A tyrosine on a helix of methylglyoxal synthase, from a Marinimicrobia bacterium, lay at the heart of this site, where both chains of an antibody Fv met it.

Target sequence: MNNKKSLALVAHNNKKIDMVQFCVEHYKKLKNYELFATDGTADAIRKVCPTLKINRIGHGPDGGDVHISYNILEDKFDALLFFIDTQTAHGHEHDIQTLIRTCATKNIPFALNTSTARIVIDGLKQALPK

Starting antibody: VH: QVQLEQSGAEVKKPGSSVKVSCKASGPNPIHRYTSWVRQAPGQGLEWMGRIYPSKGITNYAQKFQGRVTFTADKSTATSYMELRSLKSEDTAVYYCARATPSLNLGVLAVWGLGTTVTVSS VL: DIVMTQSPLSLPVIPGEPASISCRSSQSALFLYGKNFLDWYLQKPGQSPQLLIYLASNRFSGVPDRFSGSGSGTDFTLTISRVEAEDVGVYYCLQTGRGLLLTFGGGTKLEIK

The predicted pose of the binder on its target:
């Protein structure tokens, strides 16, 4: 009932720096969320923001995208910040489309860049203890 | 590592109810679904449903809908399965199970030792 | 409403020989990213079940490489290339697709002749 909103943080390798910078800039707001991240993203954030508590989504040899999408469908997240690499054509476009469809199916807000992410973390209601 | 500790064996009369507990220790104690699976003597495994302790989300297998209730206590990382209106065919071992920290795909990689529930008149 | 059908019901084998166990689903296990959400479990005598294979073909950590999973859609096979005495028990398939409905197969008892 009086639960923090749950926020998943994911970044492609070349966007992990942007995610870390976002976490540094918005540190105080992010402390009001339950934060979840893939292992690589969590490691990058913790190096710079060690006081942020980050729960790991996990990943196996099957890649992080399956884990992220599956856990969205299991209703675990209230929003997704997924900073994508738009310049490298690695065949990731199918994975990005599947993730966007999953968020749309579960009607959760998501951000693919820092500008939208700022709007999302500012706009989500928080259940804060009084 | 993740471990699931279940409550002890129970002997019950028909018409009563039973409440089995499953305490999670290790990483992600409230951020994994806890599934409940039962096995009657000499029979196969039967998935009963699951609970996500962090948000209290439950899903029940159709066969058990209306007879079973899952609850969770986030402060102790303990999930509960309550089965009501017990009959002799509810005699079974009741397991809890969940995913690991790294393999978070709803697979049942970690299991409790089981709780034997015997329903006899 | 998913029905999982395993065959054979009982499988006696000679140690060192291969074994195959079949699992058929009434509903396709293909789901997210073209993966088959079908898992295999072993329950040894007197023990809790243990995970062997996930997503149809991936061995879980610590599972010997003599175990392999194959198949797609509705038809799946667990293969043991050389059966050992410790492989005795009941094998179950489990479909986890769609995230909400999990259904076990009826089980296959593997025995040493």
């Amino acid at each position: 009932m009086n639960n923090k909103k749950s926020l998943a943080l994911v970044a492609h390798n070349n966007k992990k720096i942007d995610m870390v910078q976002f976490c540094v800039e918005h540190y105080k707001k992010l402390k009001n969320y339950e934060l979840f991240a893939t292992d690589g993203t969590a490691d990058a954030i913790r190096k710079v923001c060690p006081t942020l508590k980050i729960n790991r989504i996990g990943h196996g040899p099957d890649g992080g995208d399956v884990h992220i999408s599956y856990n969205i469908l299991e209703d675990k997240f209230d929003a997704l910040l997924f900073f994508i690499d738009t310049q490298t054509a690695h065949g990731h476009e199918h994975d990005i489309q599947t993730l966007i469809r999953t968020c749309a199916t579960k009607n959760i807000p998501f951000a693919l860049n820092t500008s939208t992410a700022r709007i999302v973390i500012d706009g989500l209601k928080q259940a804060l203890p009084k | 590592q993740v471990q699931l500790e279940q409550s002890g064996a129970e002997v019950k009369k028909p018409g009563s109810s039973v409440k089995v507990s499953c305490k999670a220790s290790g990483p992600n104690p409230i951020h994994r679904y806890t599934s409940w699976v039962r096995q009657a003597p000499g029979q196969g495994l039967e998935w009963m449903g699951r609970i996500y302790p962090s948000k209290g989300i439950t899903n029940y297998a159709q066969k058990f809908q209306g007879r079973v209730t899952f609850t969770a206590d986030k402060s102790t990382a303990t999930s509960y399965m309550e089965l009501r209106s017990l009959k002799s065919e509810d005699t079974a071992v009741y397991y809890c199970a969940r995913a690991t920290p790294s393999l978070n795909l709803g697979v049942l990689a970690v299991w409790g030792l089981g709780t034997t529930v015997t329903v006899s008149s | 409403d998913i029905v999982m059908t395993q065959s054979p019901l009982s499988l006696p084998v000679i140690p060192g020989e291969p074994a195959s166990i079949s699992c058929r689903s009434s509903q396709s296990a293909l789901f997210l990213y073209g993966k088959n959400f079908l898992d295999w479990y072993l329950q040894k005598p007197g023990q809790s079940p243990q995970l062997l294979i996930y997503l149809a073909s991936n061995r879980f950590s610590g599972v010997p490489d003599r175990f392999s999973g194959s198949g797609s859609g509705t038809d799946f096979t667990l293969t043991i290339s050389r059966v050992e005495a410790e492989d005795v028990g009941v094998y179950y398939c489990l479909q986890t697709g769609r995230g909400l409905l999990l259904t076990f197969g009826g089980g296959t008892k593997l025995e040493i002749k």

That residue, Tyr70, had hydrophobic neighbours in Val66 and Leu73, with Lys76 and several acidic residues nearby. Antibody residues carry H: or L: for the heavy or light chain and are numbered sequentially along each; target residues have no prefix. All structures and shifts in binding described here were computed, not measured.

## Step 1: L:Phe37 and L:Asn58

Glutamine in place of L:Phe37, with serine in place of L:Asn58, was expected to reduce affinity sharply against the starting baseline. The phenylalanine had rested against Tyr70, and the asparagine had hydrogen-bonded to Asp62. The variant could not be placed reliably, leaving its contacts unknown.

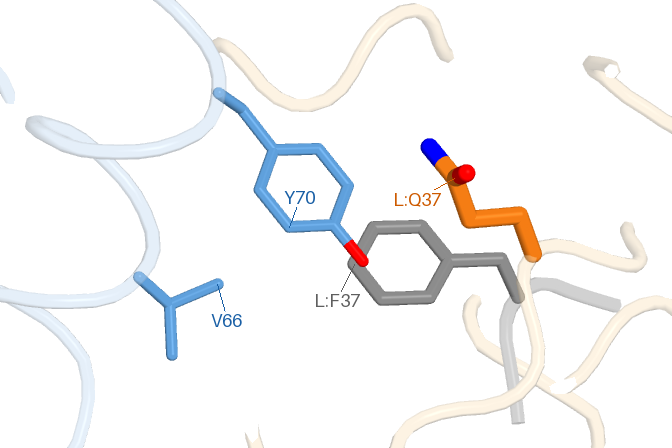
Glutamine (orange) in place of L:Phe37 (gray), with target residues Val66 and Tyr70 (blue). These views use one predicted model apiece and draw its polar contacts as dashes; only those that persist from model to model count as bonds in the text.

## Step 2: H:Tyr33 and L:Leu32

Histidine in place of H:Tyr33 and phenylalanine in place of L:Leu32 were expected to reduce affinity. Histidine still lay against Glu74 and Lys76, while phenylalanine kept leucine's contacts with Ser69, Tyr70 and Leu73 and reached Thr98. However, CDR-H3 lost hydrogen bonds to Ile57 and His67, suggesting a less favorable fit overall.

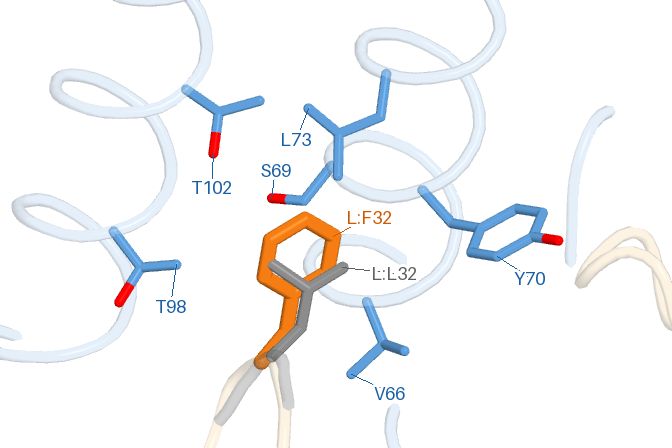
Phenylalanine in place of L:Leu32, with Ser69, Tyr70, Leu73 and Thr98.

## Step 3: H:Tyr52 and L:Leu32

With phenylalanine in place of H:Tyr52 and serine in place of L:Leu32, a large reduction in affinity was expected. No dependable pose emerged. Phenylalanine retained the ring that had touched Lys76, but small, polar serine probably could not cover the helix as leucine had.

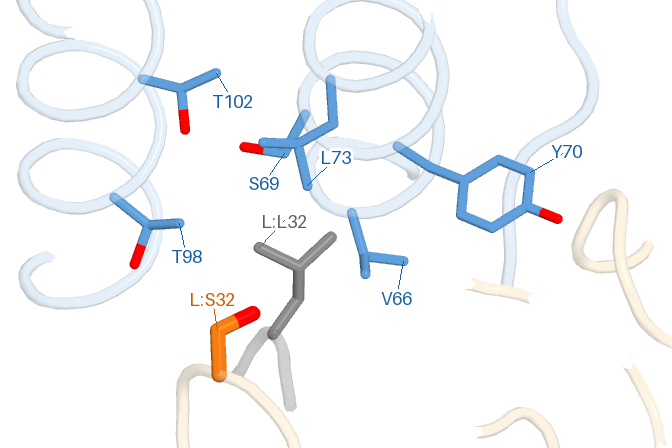
Serine in place of L:Leu32, with Ser69, Tyr70 and Leu73.

## Step 4: H:Lys55 and H:Ser102

Arginine in place of H:Lys55 and threonine in place of H:Ser102 were expected to leave affinity about unchanged, and neither was kept. Arginine preserved the salt bridge to Asp78, trading a hydrogen bond to Ser6 for bonds to the Asp75 and Lys76 backbone. Threonine maintained serine's backbone bonds to His59 and His67.

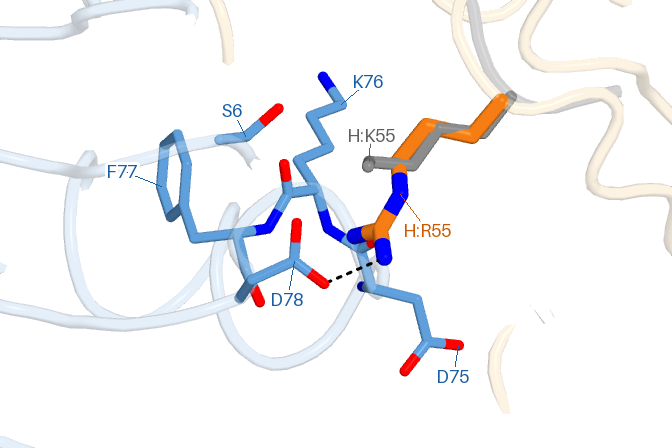
Arginine in place of H:Lys55, with Ser6, Asp75, Lys76 and Asp78.

## Step 5: H:Leu103 and L:Leu32

Methionine in place of H:Leu103, paired with valine in place of L:Leu32, was expected to reduce affinity greatly. H:Leu103 had only grazed His67, whereas L:Leu32 had sat against the Tyr70 helix. Valine may have been too short, though the complex was too uncertain to tell.

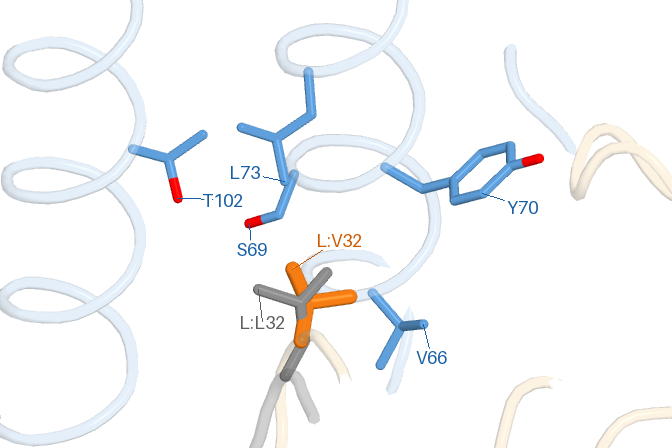
Valine in place of L:Leu32, with Ser69, Tyr70 and Leu73.

## Step 6: H:Tyr52 and L:Phe31

Arginine in place of H:Tyr52 and tyrosine in place of L:Phe31 brought a steep reduction in expected affinity. The original rings had leaned on Lys76 and Leu73, respectively. Without a trustworthy pose, repulsion between arginine and Lys76 remained only a possibility.

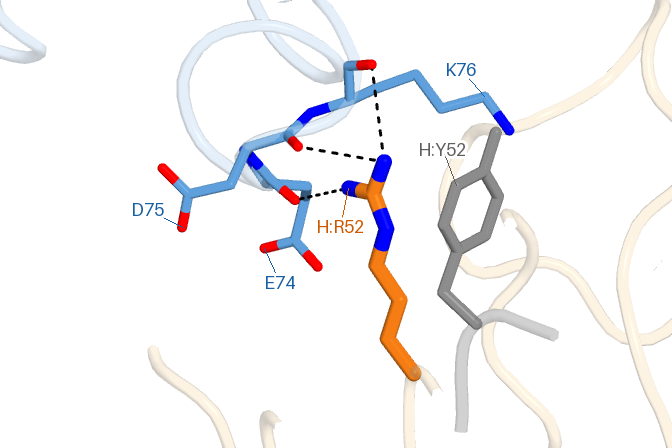
Arginine in place of H:Tyr52, with Glu74, Asp75 and Lys76.

## Step 7: H:Tyr52 and L:Asn58

Aspartate in place of H:Tyr52, with serine in place of L:Asn58, was expected to reduce affinity severely. Aspartate might have paired with Lys76, but the model settled on no clear arrangement. Neither charge had helped here, hinting that tyrosine's broad face suited the lysine's hydrocarbon stem.

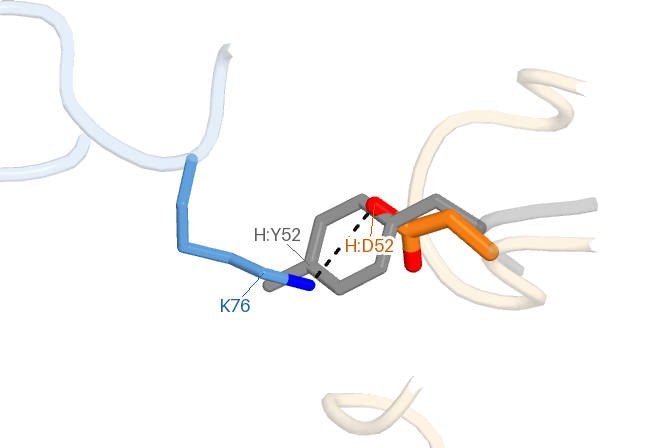
Aspartate in place of H:Tyr52, with Lys76.

## Step 8: H:Tyr33 and L:Tyr54

Leucine in place of H:Tyr33 and lysine in place of L:Tyr54 were expected to reduce affinity markedly. H:Tyr33 had hydrogen-bonded to the Glu74 backbone, which a leucine side chain could not do, and the framework residue L:Tyr54 had lain against Pro61. The new contacts could not be established.

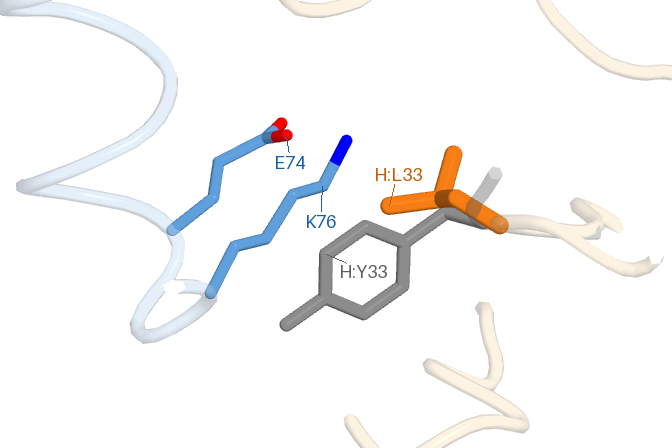
Leucine in place of H:Tyr33, overlaid on the baseline pose, with Glu74 and Lys76.

## Step 9: H:Ser54 and H:Ser102

Tyrosine in place of H:Ser54 and aspartate in place of H:Ser102 were expected to enhance affinity, and both entered the baseline. Where serine had scarcely reached Glu34, tyrosine packed against it and Asn3 and hydrogen-bonded to the Lys4 backbone. Aspartate kept the backbone bond to His59 but lost that to His67. Elsewhere, H:Asn28 gained contacts with Asn55 and Arg56. The wider footprint plausibly helped, although neither change was tested alone.

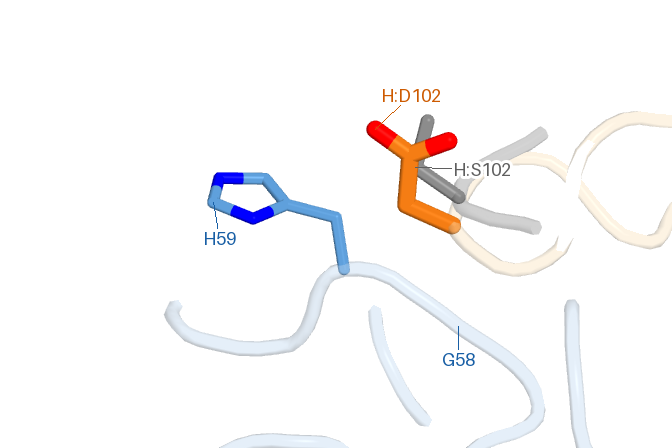
Aspartate in place of H:Ser102, with Gly58 and His59.

## Step 10: H:Ile57 and H:Asn104

Lysine in place of H:Ile57 and proline in place of H:Asn104 were expected to reduce affinity relative to the new baseline. Lysine added a salt bridge to Asp75, and proline touched Tyr70, but asparagine's bonds to Asn71 and Lys76 disappeared. Proline's lack of a backbone NH and a polar side chain may have outweighed those gains.

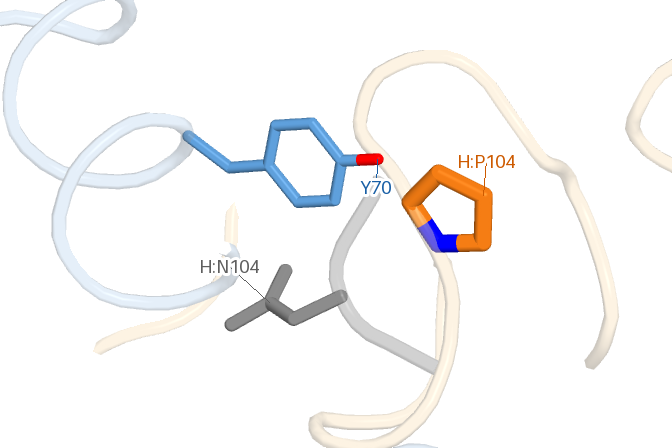
Proline in place of H:Asn104, with Tyr70 and the baseline overlaid on the new pose.

## Step 11: H:Gly106 and L:Phe37

With aspartate in place of H:Gly106 and isoleucine in place of L:Phe37, affinity was expected to be much reduced. Both new residues contacted Tyr70, but the aspartate sat close to Glu74, and CDR-H1 and CDR-H2 lost hydrogen bonds. Repulsion between the carboxylates was a likely contributor.

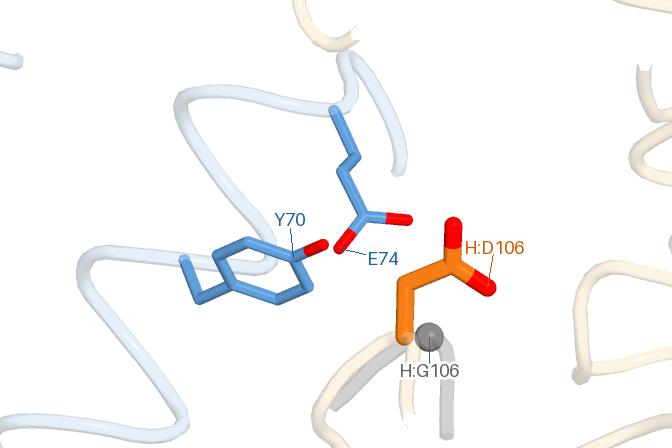
Aspartate in place of H:Gly106, with Tyr70 and Glu74.

## Step 12: L:Leu32 and L:Tyr33

Threonine in place of L:Leu32 and aspartate in place of L:Tyr33 were expected to reduce affinity drastically. The tyrosine had nestled among Asp65, Val66, Ser69, Asp95 and Thr98. No reliable complex resulted, but a short, negative side chain seemed poorly suited to those acidic surroundings.

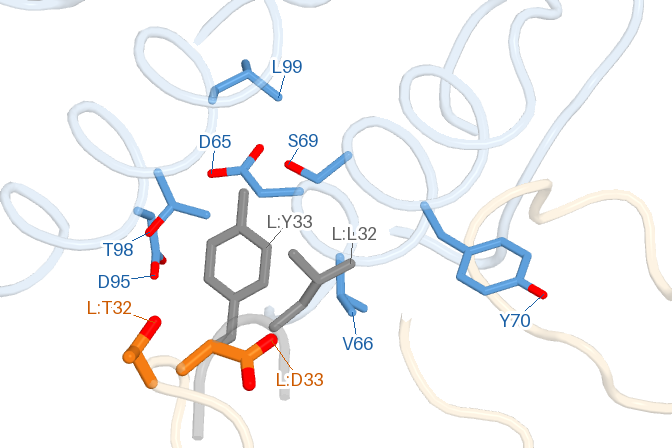
Aspartate in place of L:Tyr33 and threonine in place of L:Leu32, overlaid on the baseline pose, with Asp65, Tyr70 and Asp95.

## Step 13: H:Tyr54 and L:Tyr33

Serine in place of H:Tyr54, with phenylalanine in place of L:Tyr33, was expected to reduce affinity substantially. The restored serine bonded to Glu34 but gave up Asn3 and Lys4. Phenylalanine kept the ring's packing while losing hydrogen bonds to Ser69 and the Asp65 backbone. Either loss could have been responsible.

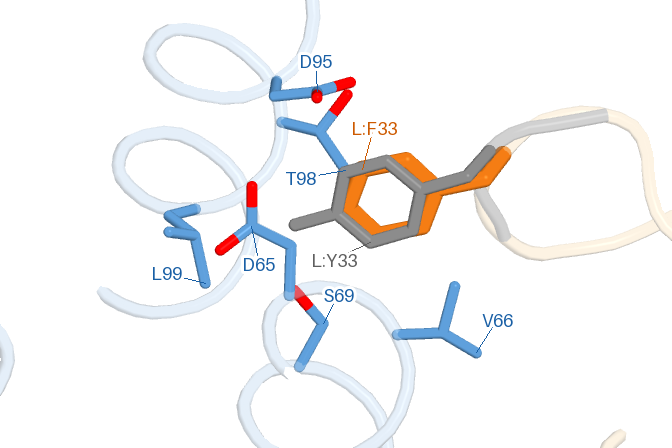
Phenylalanine in place of L:Tyr33, with Asp65, Ser69 and Asp95.

## Step 14: L:Tyr33 and L:Phe37

For isoleucine in place of L:Tyr33 and leucine in place of L:Phe37, the expectation was reduced affinity. Leucine still met Tyr70, but isoleucine touched only Asp65 and Thr98 and made no hydrogen bonds. New packing by L:Phe31 against Val66 and Tyr70 may have partly compensated.

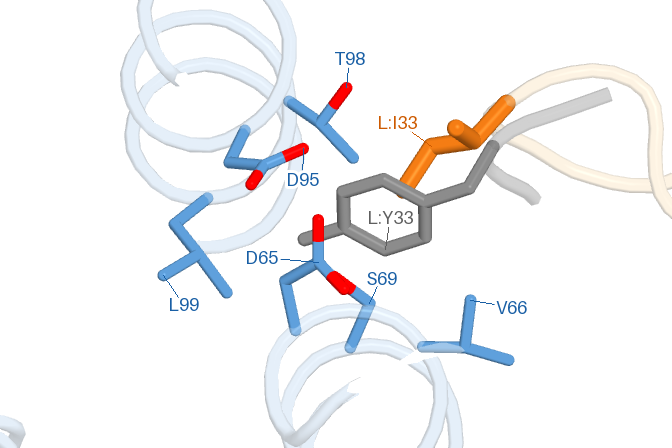
Isoleucine in place of L:Tyr33, with Asp65, Ser69 and Thr98.

## Step 15: H:Arg32 and L:Lys35

Histidine in place of H:Arg32 and tyrosine in place of L:Lys35 were expected to enhance affinity, and both were kept. The lysine, initially salt-bridged to Asp62, had no consistent contact in the baseline. Tyrosine packed against Asp62 and Val66 and hydrogen-bonded to that aspartate's side chain and backbone. Histidine, like arginine, merely brushed Lys76, although neighbouring H:His31 gained a backbone bond to it. Tyrosine thus seemed the likelier contributor, but its effect was not isolated.

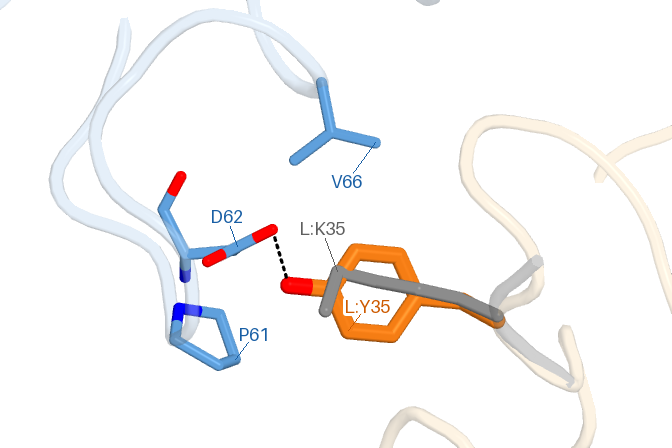
Tyrosine in place of L:Lys35, with Pro61, Asp62 and Val66.

## What the predictions favored

The best design combined steps 9 and 15, whose changes were expected to enhance affinity greatly over the start.

Final antibody: VH: QVQLEQSGAEVKKPGSSVKVSCKASGPNPIHHYTSWVRQAPGQGLEWMGRIYPYKGITNYAQKFQGRVTFTADKSTATSYMELRSLKSEDTAVYYCARATPDLNLGVLAVWGLGTTVTVSS VL: DIVMTQSPLSLPVIPGEPASISCRSSQSALFLYGYNFLDWYLQKPGQSPQLLIYLASNRFSGVPDRFSGSGSGTDFTLTISRVEAEDVGVYYCLQTGRGLLLTFGGGTKLEIK

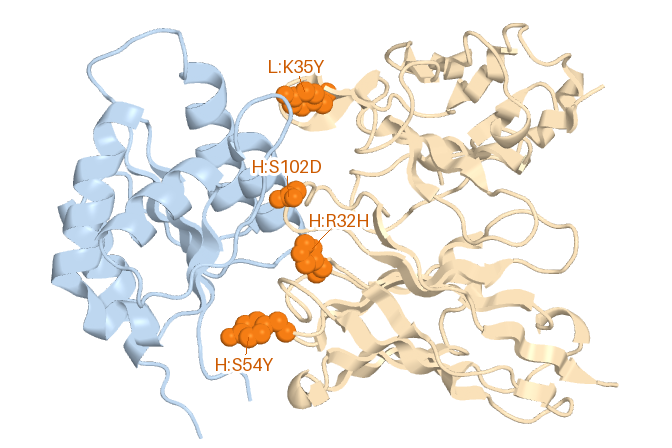
The final complex, with the target pale blue, the antibody pale orange and the changed side chains as orange spheres.

The predictions favored hydrophobic cover for Val66, Tyr70 and Leu73, supplied by H:Leu105, L:Phe31, L:Leu32 and L:Phe37. Around it, they favored tyrosines that both packed and hydrogen-bonded: L:Tyr33, L:Tyr35, H:Tyr33 and H:Tyr54. The best model also retained H:Tyr52 against Lys76, polar H:Asn104 beside Asn71 and Lys76, and positive charges at H:Arg50 and H:Lys55 facing Glu74 and Asp78. H:Asp102 lay near the like-charged Asp39, so its own value remained uncertain.

They disfavored shrinking L:Leu32, replacing H:Tyr33, H:Tyr52, L:Tyr33 or L:Phe37, putting proline in place of H:Asn104, and adding an acid beside Glu74. Because every change came with a partner, these preferences were inferences. Overall, they pointed toward preserving the hydrophobic core and adding tyrosines where contact was sparse.